The binder, a nanobody, covered a surface of a Methylobacterium DUF6894 family protein where helices met strands and a charged loop. Nonpolar side chains lay there among acidic residues and arginines.

Target sequence: MYQRYFFDLTDGLTTIRDDRGVEVYGLSMAVLYAREAVEEMRQSGELIQFGDDWQFLVRTDDGTVLATVDVSGVYSLN

Starting nanobody, numbered sequentially along the chain: DVQLVESGGGLVQPGGSLRLSCAASGFTFSDYDMGWFRQAPGKEREFIGSIDRSGGETFYAVSEKGRFTISRDNSKNTLYLQMNSLRPEDTAVYYCAANNLRYVWTIWDYWGQGTLVTVSS

The binder's CDR3 loop made most of the contacts, reaching from the target's helical Y33, A37, E40 and M41 to its loop residues I16 and D18. Binder F47, in the framework, lay against target D19 and R20. All structures and effects described here were computed, not measured. Each candidate was compared with its parent sequence, the best design up to that point.

## Candidate 1

The CDR3 swaps Y103R/W105S/T106A gave a far lower predicted affinity. In the parent sequence, Y103 had rested on the target's helix, W105 on target R20, and T106 on target I16 and D18. The candidate had no reliable pose, and the loss could not be assigned to any one swap.

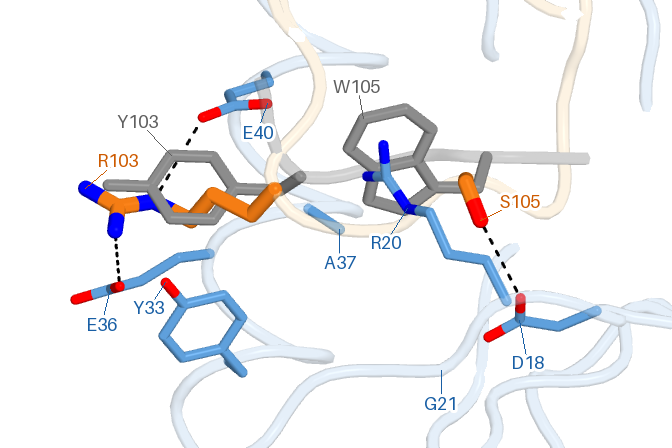
Y103R/W105S near target R20, Y33 and E40, with old side chains gray, new ones orange and target residues blue. These views use one predicted model apiece and draw its polar contacts as dashes; the text counts only contacts that most of the models share.

## Candidate 2

Y103R alone also left predicted affinity far lower. The tyrosine had packed against target Y33, E36, A37 and E40, with a backbone hydrogen bond to E40. Arginine might seem suited to those glutamates, but it yielded no dependable pose, suggesting that ring packing mattered more than opposite charge.

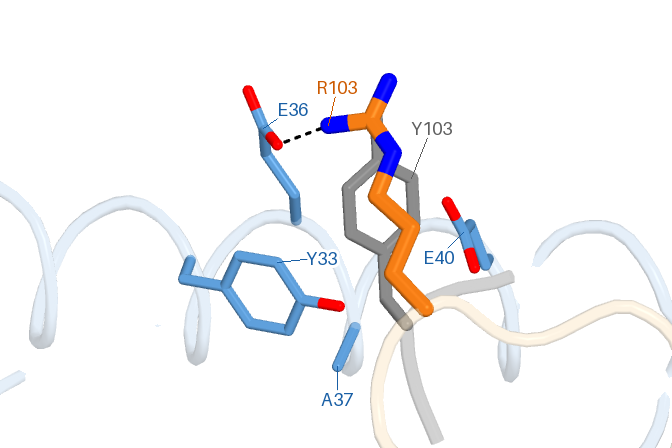
Y103R beside target Y33, E36, A37 and E40.

## Candidate 3

With Y103E, predicted affinity was again much lower. No trustworthy complex emerged, but glutamate removed the ring and would probably have been repelled by target E36 and E40.

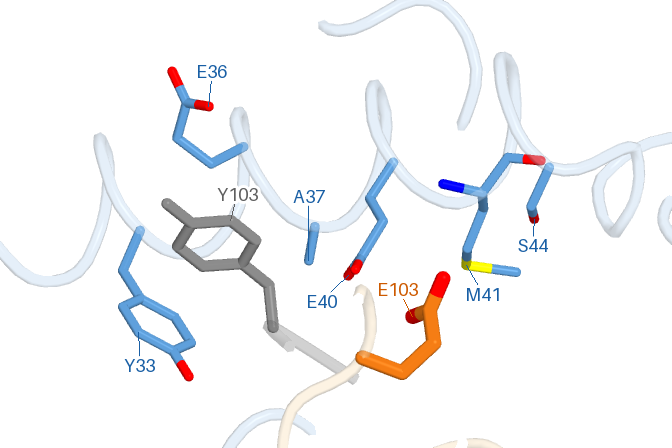
Y103E laid onto the parent's pose, near target Y33, E36 and E40.

## Candidate 4

E57Q/R102E/Y103I lowered predicted affinity sharply. Binder E57, in CDR2, had only grazed target R20, whereas R102 had made backbone hydrogen bonds to target Y33 and E40. The new placement was uncertain. Added negative charge near E40 and the missing ring at binder position 103 were both plausible causes.

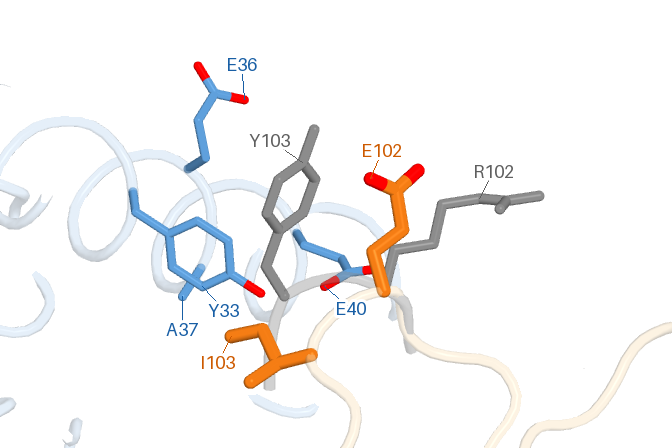
R102E/Y103I superimposed on the parent's pose, with target Y33, E36 and E40.

## Candidate 5

Predicted affinity was far lower for F59M/W105Y/I107V. Binder F59, in CDR2, had packed against target R4 and R20, W105 against R20, and I107 against M41, E46 and F50. Each swap reduced bulk and may have loosened the fit, though no firm pose was available to confirm this.

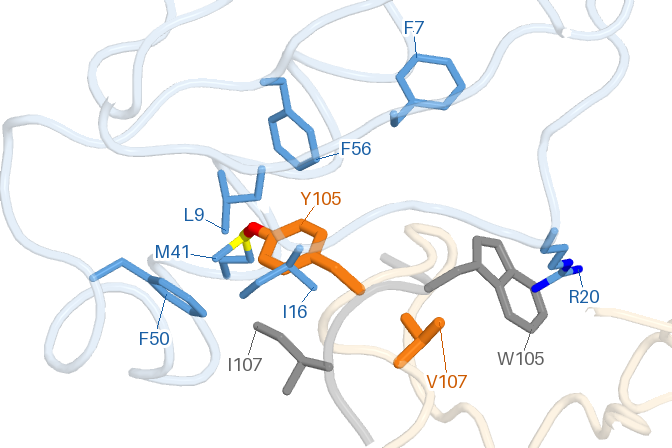
W105Y/I107V among target L9, R20, M41 and F50.

## Candidate 6

The CDR2 swap S50A made predicted affinity much lower. Serine had only brushed target R20, so its contacts did not explain why the candidate lacked a settled pose. Its hydroxyl may have helped position that arginine or the binder's own loops.

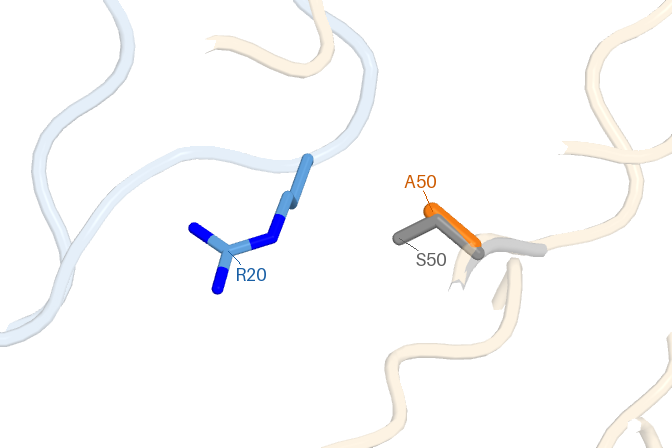
S50A laid onto the parent's pose, beside target R20.

## Candidate 7

S50W/L101G/T106S came out far lower in predicted affinity, with no reliable placement. Tryptophan could have crowded target R20, glycine removed the side chain that had rested on target E40, and serine lacked threonine's methyl group near target I16 and D18. Their effects could not be separated.

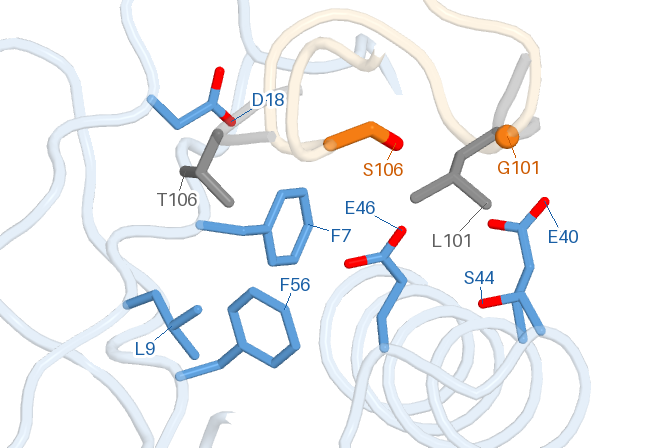
L101G/T106S overlaid on the parent's pose, near target L9, D18, E40 and E46.

## Candidate 8

For R102G, predicted affinity was much lower and the pose uncertain. The hydrogen bonds from binder R102 to target Y33 and E40 had been backbone bonds, which glycine could in principle keep. Its flexibility may have unsettled CDR3, or the lost positive charge may have mattered beside the acidic helix. The starting design remained the parent sequence.

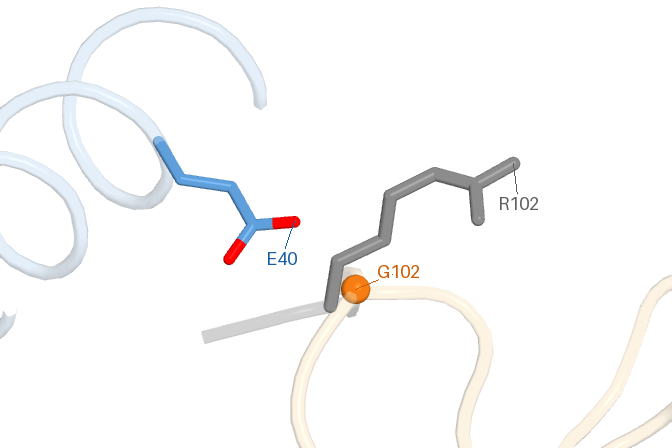
R102G placed on the parent's pose, next to target E40.

## Candidate 9

D31S/Y103H/T106V had a higher predicted affinity and became the parent sequence. Binder H103 kept the packing against target Y33, E36 and A37 and the backbone bond to E40, while adding hydrogen bonds to E36 and E40. Histidine offers a flat ring with polar nitrogens, a plausible match for this acidic helix.

Binder V106 retained target I16 and D18 and also reached the nonpolar L9, and binder W105 gained a hydrogen bond to target Y33. Position 31, in CDR1, made no lasting contact before or after. No single swap could be credited.

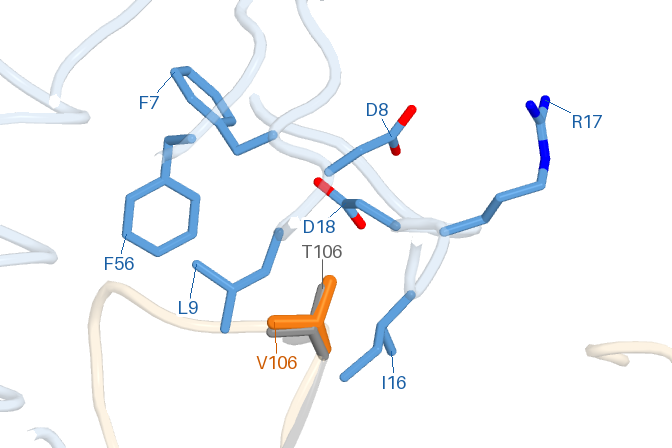
T106V among target L9, I16 and D18.

## Candidate 10

V106I lowered predicted affinity and was not kept. Isoleucine touched the same target residues, L9, I16 and D18, but the bond between binder W105 and target Y33 disappeared. The extra bulk may have nudged the neighboring tryptophan out of position.

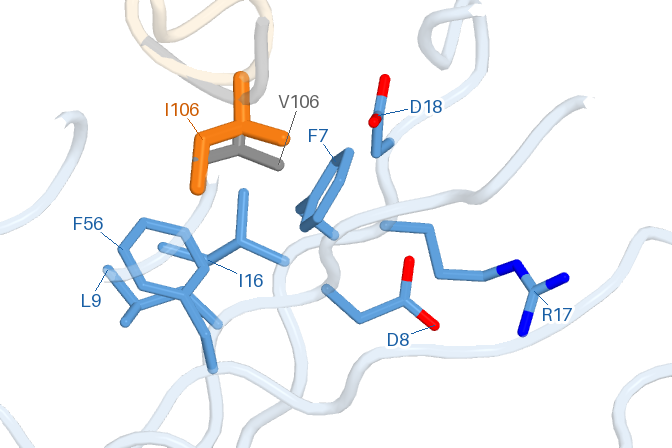
V106I beside target L9, I16 and D18.

## Candidate 11

Predicted affinity was higher with F59Y/V106A, and both swaps were carried forward. Binder Y59 preserved the aromatic packing against target R4 and R20. A106 kept target I16 and D18 but gave up L9, which binder I107 picked up while leaving target E46. Binder V104 also reached target F56.

A smaller residue at 106 may have let its neighbors settle closer, although its effect was not isolated. The bond from binder W105 to target Y33 was lost here too, so that bond alone did not decide the outcome.

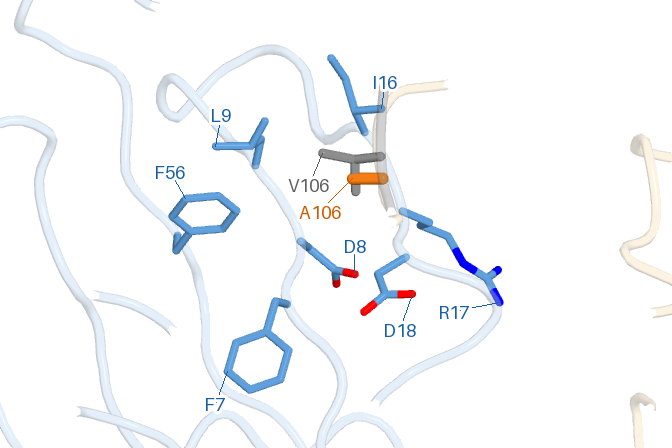
V106A with target L9, I16, D18 and F56.

## Candidate 12

R102T/A106K sent predicted affinity far lower and left no credible pose. Lysine was probably too long for alanine's place beside target I16, despite the nearby acidic D18. The branched threonine could also have disturbed the backbone bonds to target Y33 and E40.

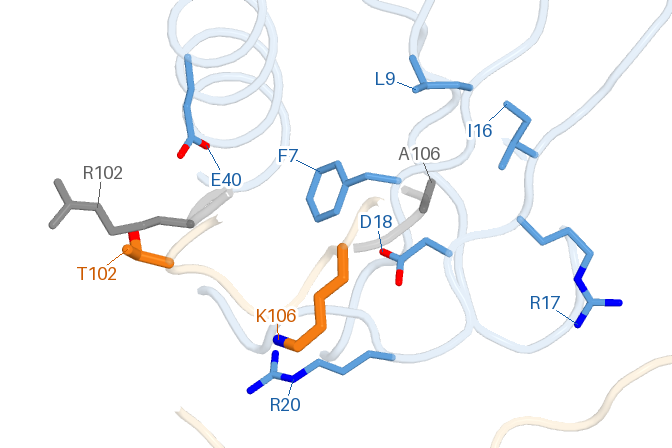
R102T/A106K laid onto the parent's pose, near target I16, D18 and E40.

## Candidate 13

A much lower predicted affinity followed Y59F/W105S/A106T. Binder F59 kept the contacts with target R4 and R20, and S105 still touched R20 while forming a hydrogen bond to target D18. However, T106 held target I16 without D18, and binder S50 lost a hydrogen bond that it had made to R20 in the parent sequence. The new polar contact apparently could not offset these losses and the removal of tryptophan's broad ring.

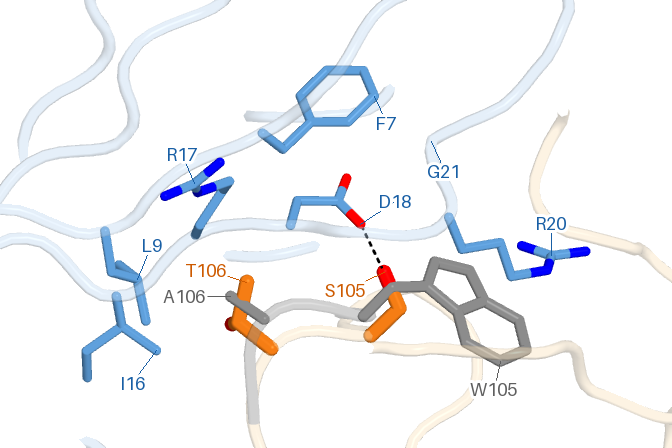
W105S/A106T near target I16, D18 and R20.

## Candidate 14

The single CDR3 swap L101F gave a higher predicted affinity and entered the parent sequence. Leucine had rested on target E40, whereas phenylalanine covered M41 and E46 as well. Binder W105 also regained its hydrogen bond to target Y33. The wider ring probably fitted better over the methionine and the nonpolar stems of the glutamates.

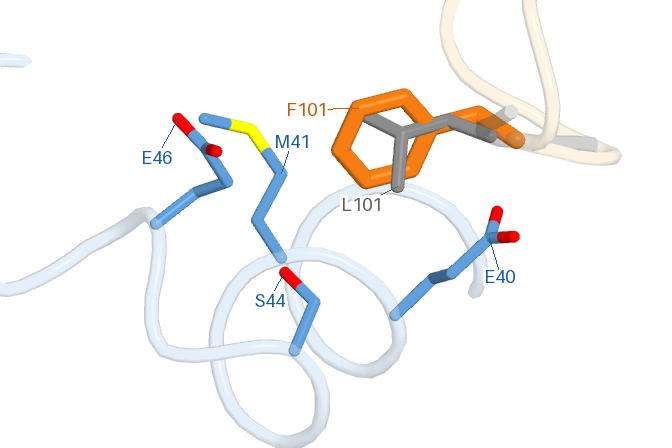
L101F beside target E40, M41, S44 and E46.

## Candidate 15

With Y59G/R102F/I107Y, predicted affinity was far lower, and the binder could not be placed with confidence. Glycine removed the ring lying against target R4 and R20, and phenylalanine removed a positive charge near target E40. Tyrosine may have been too large for isoleucine's spot against target L9 and F50. Any of these could have contributed.

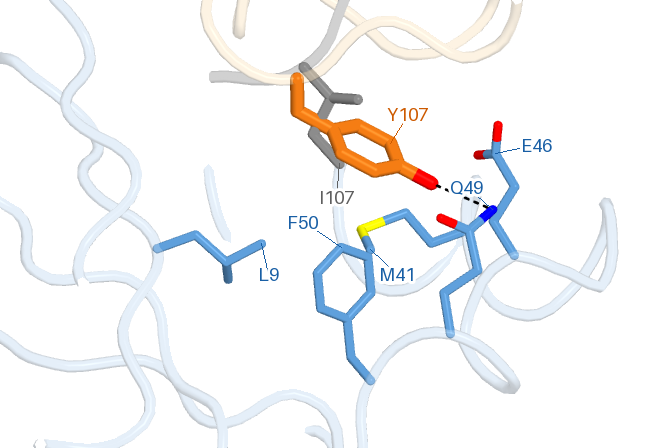
I107Y among target L9, M41, E46 and F50.

## Candidate 16

Y59S by itself made predicted affinity much lower, so the parent sequence stayed unchanged. Both phenylalanine and tyrosine had packed against target R4 and R20, while serine produced no convincing pose. Arginines often lie against aromatic faces, and serine was probably too small to provide such a surface.

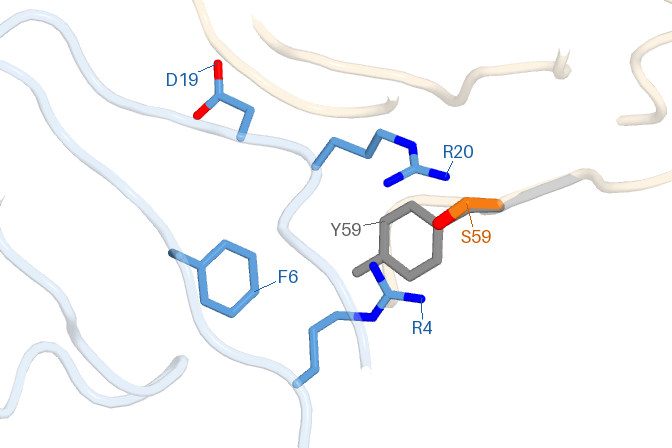
Y59S overlaid on the parent's pose, with target R4, F6, D19 and R20.

## The resulting design

Candidate 14 was the best overall. It carried D31S/F59Y/L101F/Y103H/T106A relative to the start, with a confidently modelled interface and a far higher predicted affinity.

Final sequence: DVQLVESGGGLVQPGGSLRLSCAASGFTFSSYDMGWFRQAPGKEREFIGSIDRSGGETYYAVSEKGRFTISRDNSKNTLYLQMNSLRPEDTAVYYCAANNFRHVWAIWDYWGQGTLVTVSS

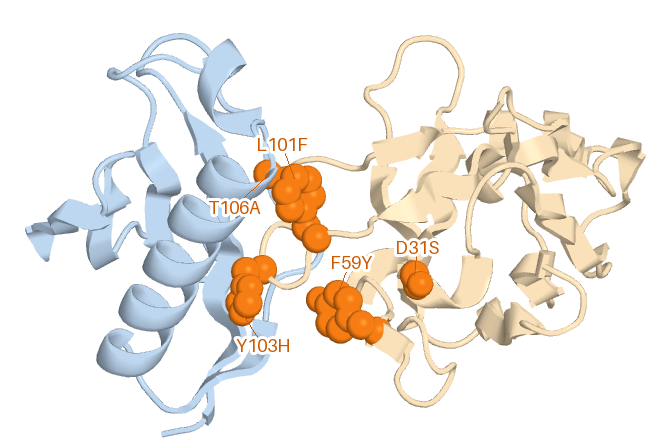
The final complex, with the target pale blue, the binder pale orange and side chains that differ from the start as orange spheres.

Along the target's helix, the predictions favored rings on the binder: phenylalanine at 101 over target E40, M41 and E46, and a ring capable of hydrogen bonding at 103, histidine in the best design. Between them they favored keeping R102. Toward target L9, I16, F50 and F56, they favored nonpolar binder residues of modest size, namely V104, a small A106 and I107. Around target R20, they favored the binder's aromatic F47, Y59 and W105, together with the hydroxyl of S50.

The predictions argued against arginine or glutamate at binder position 103, glycine at 102, alanine at 50, serine at 59 and added bulk at 106. Shrinking W105 or resizing I107 also looked unfavorable, although those swaps were only tested alongside others.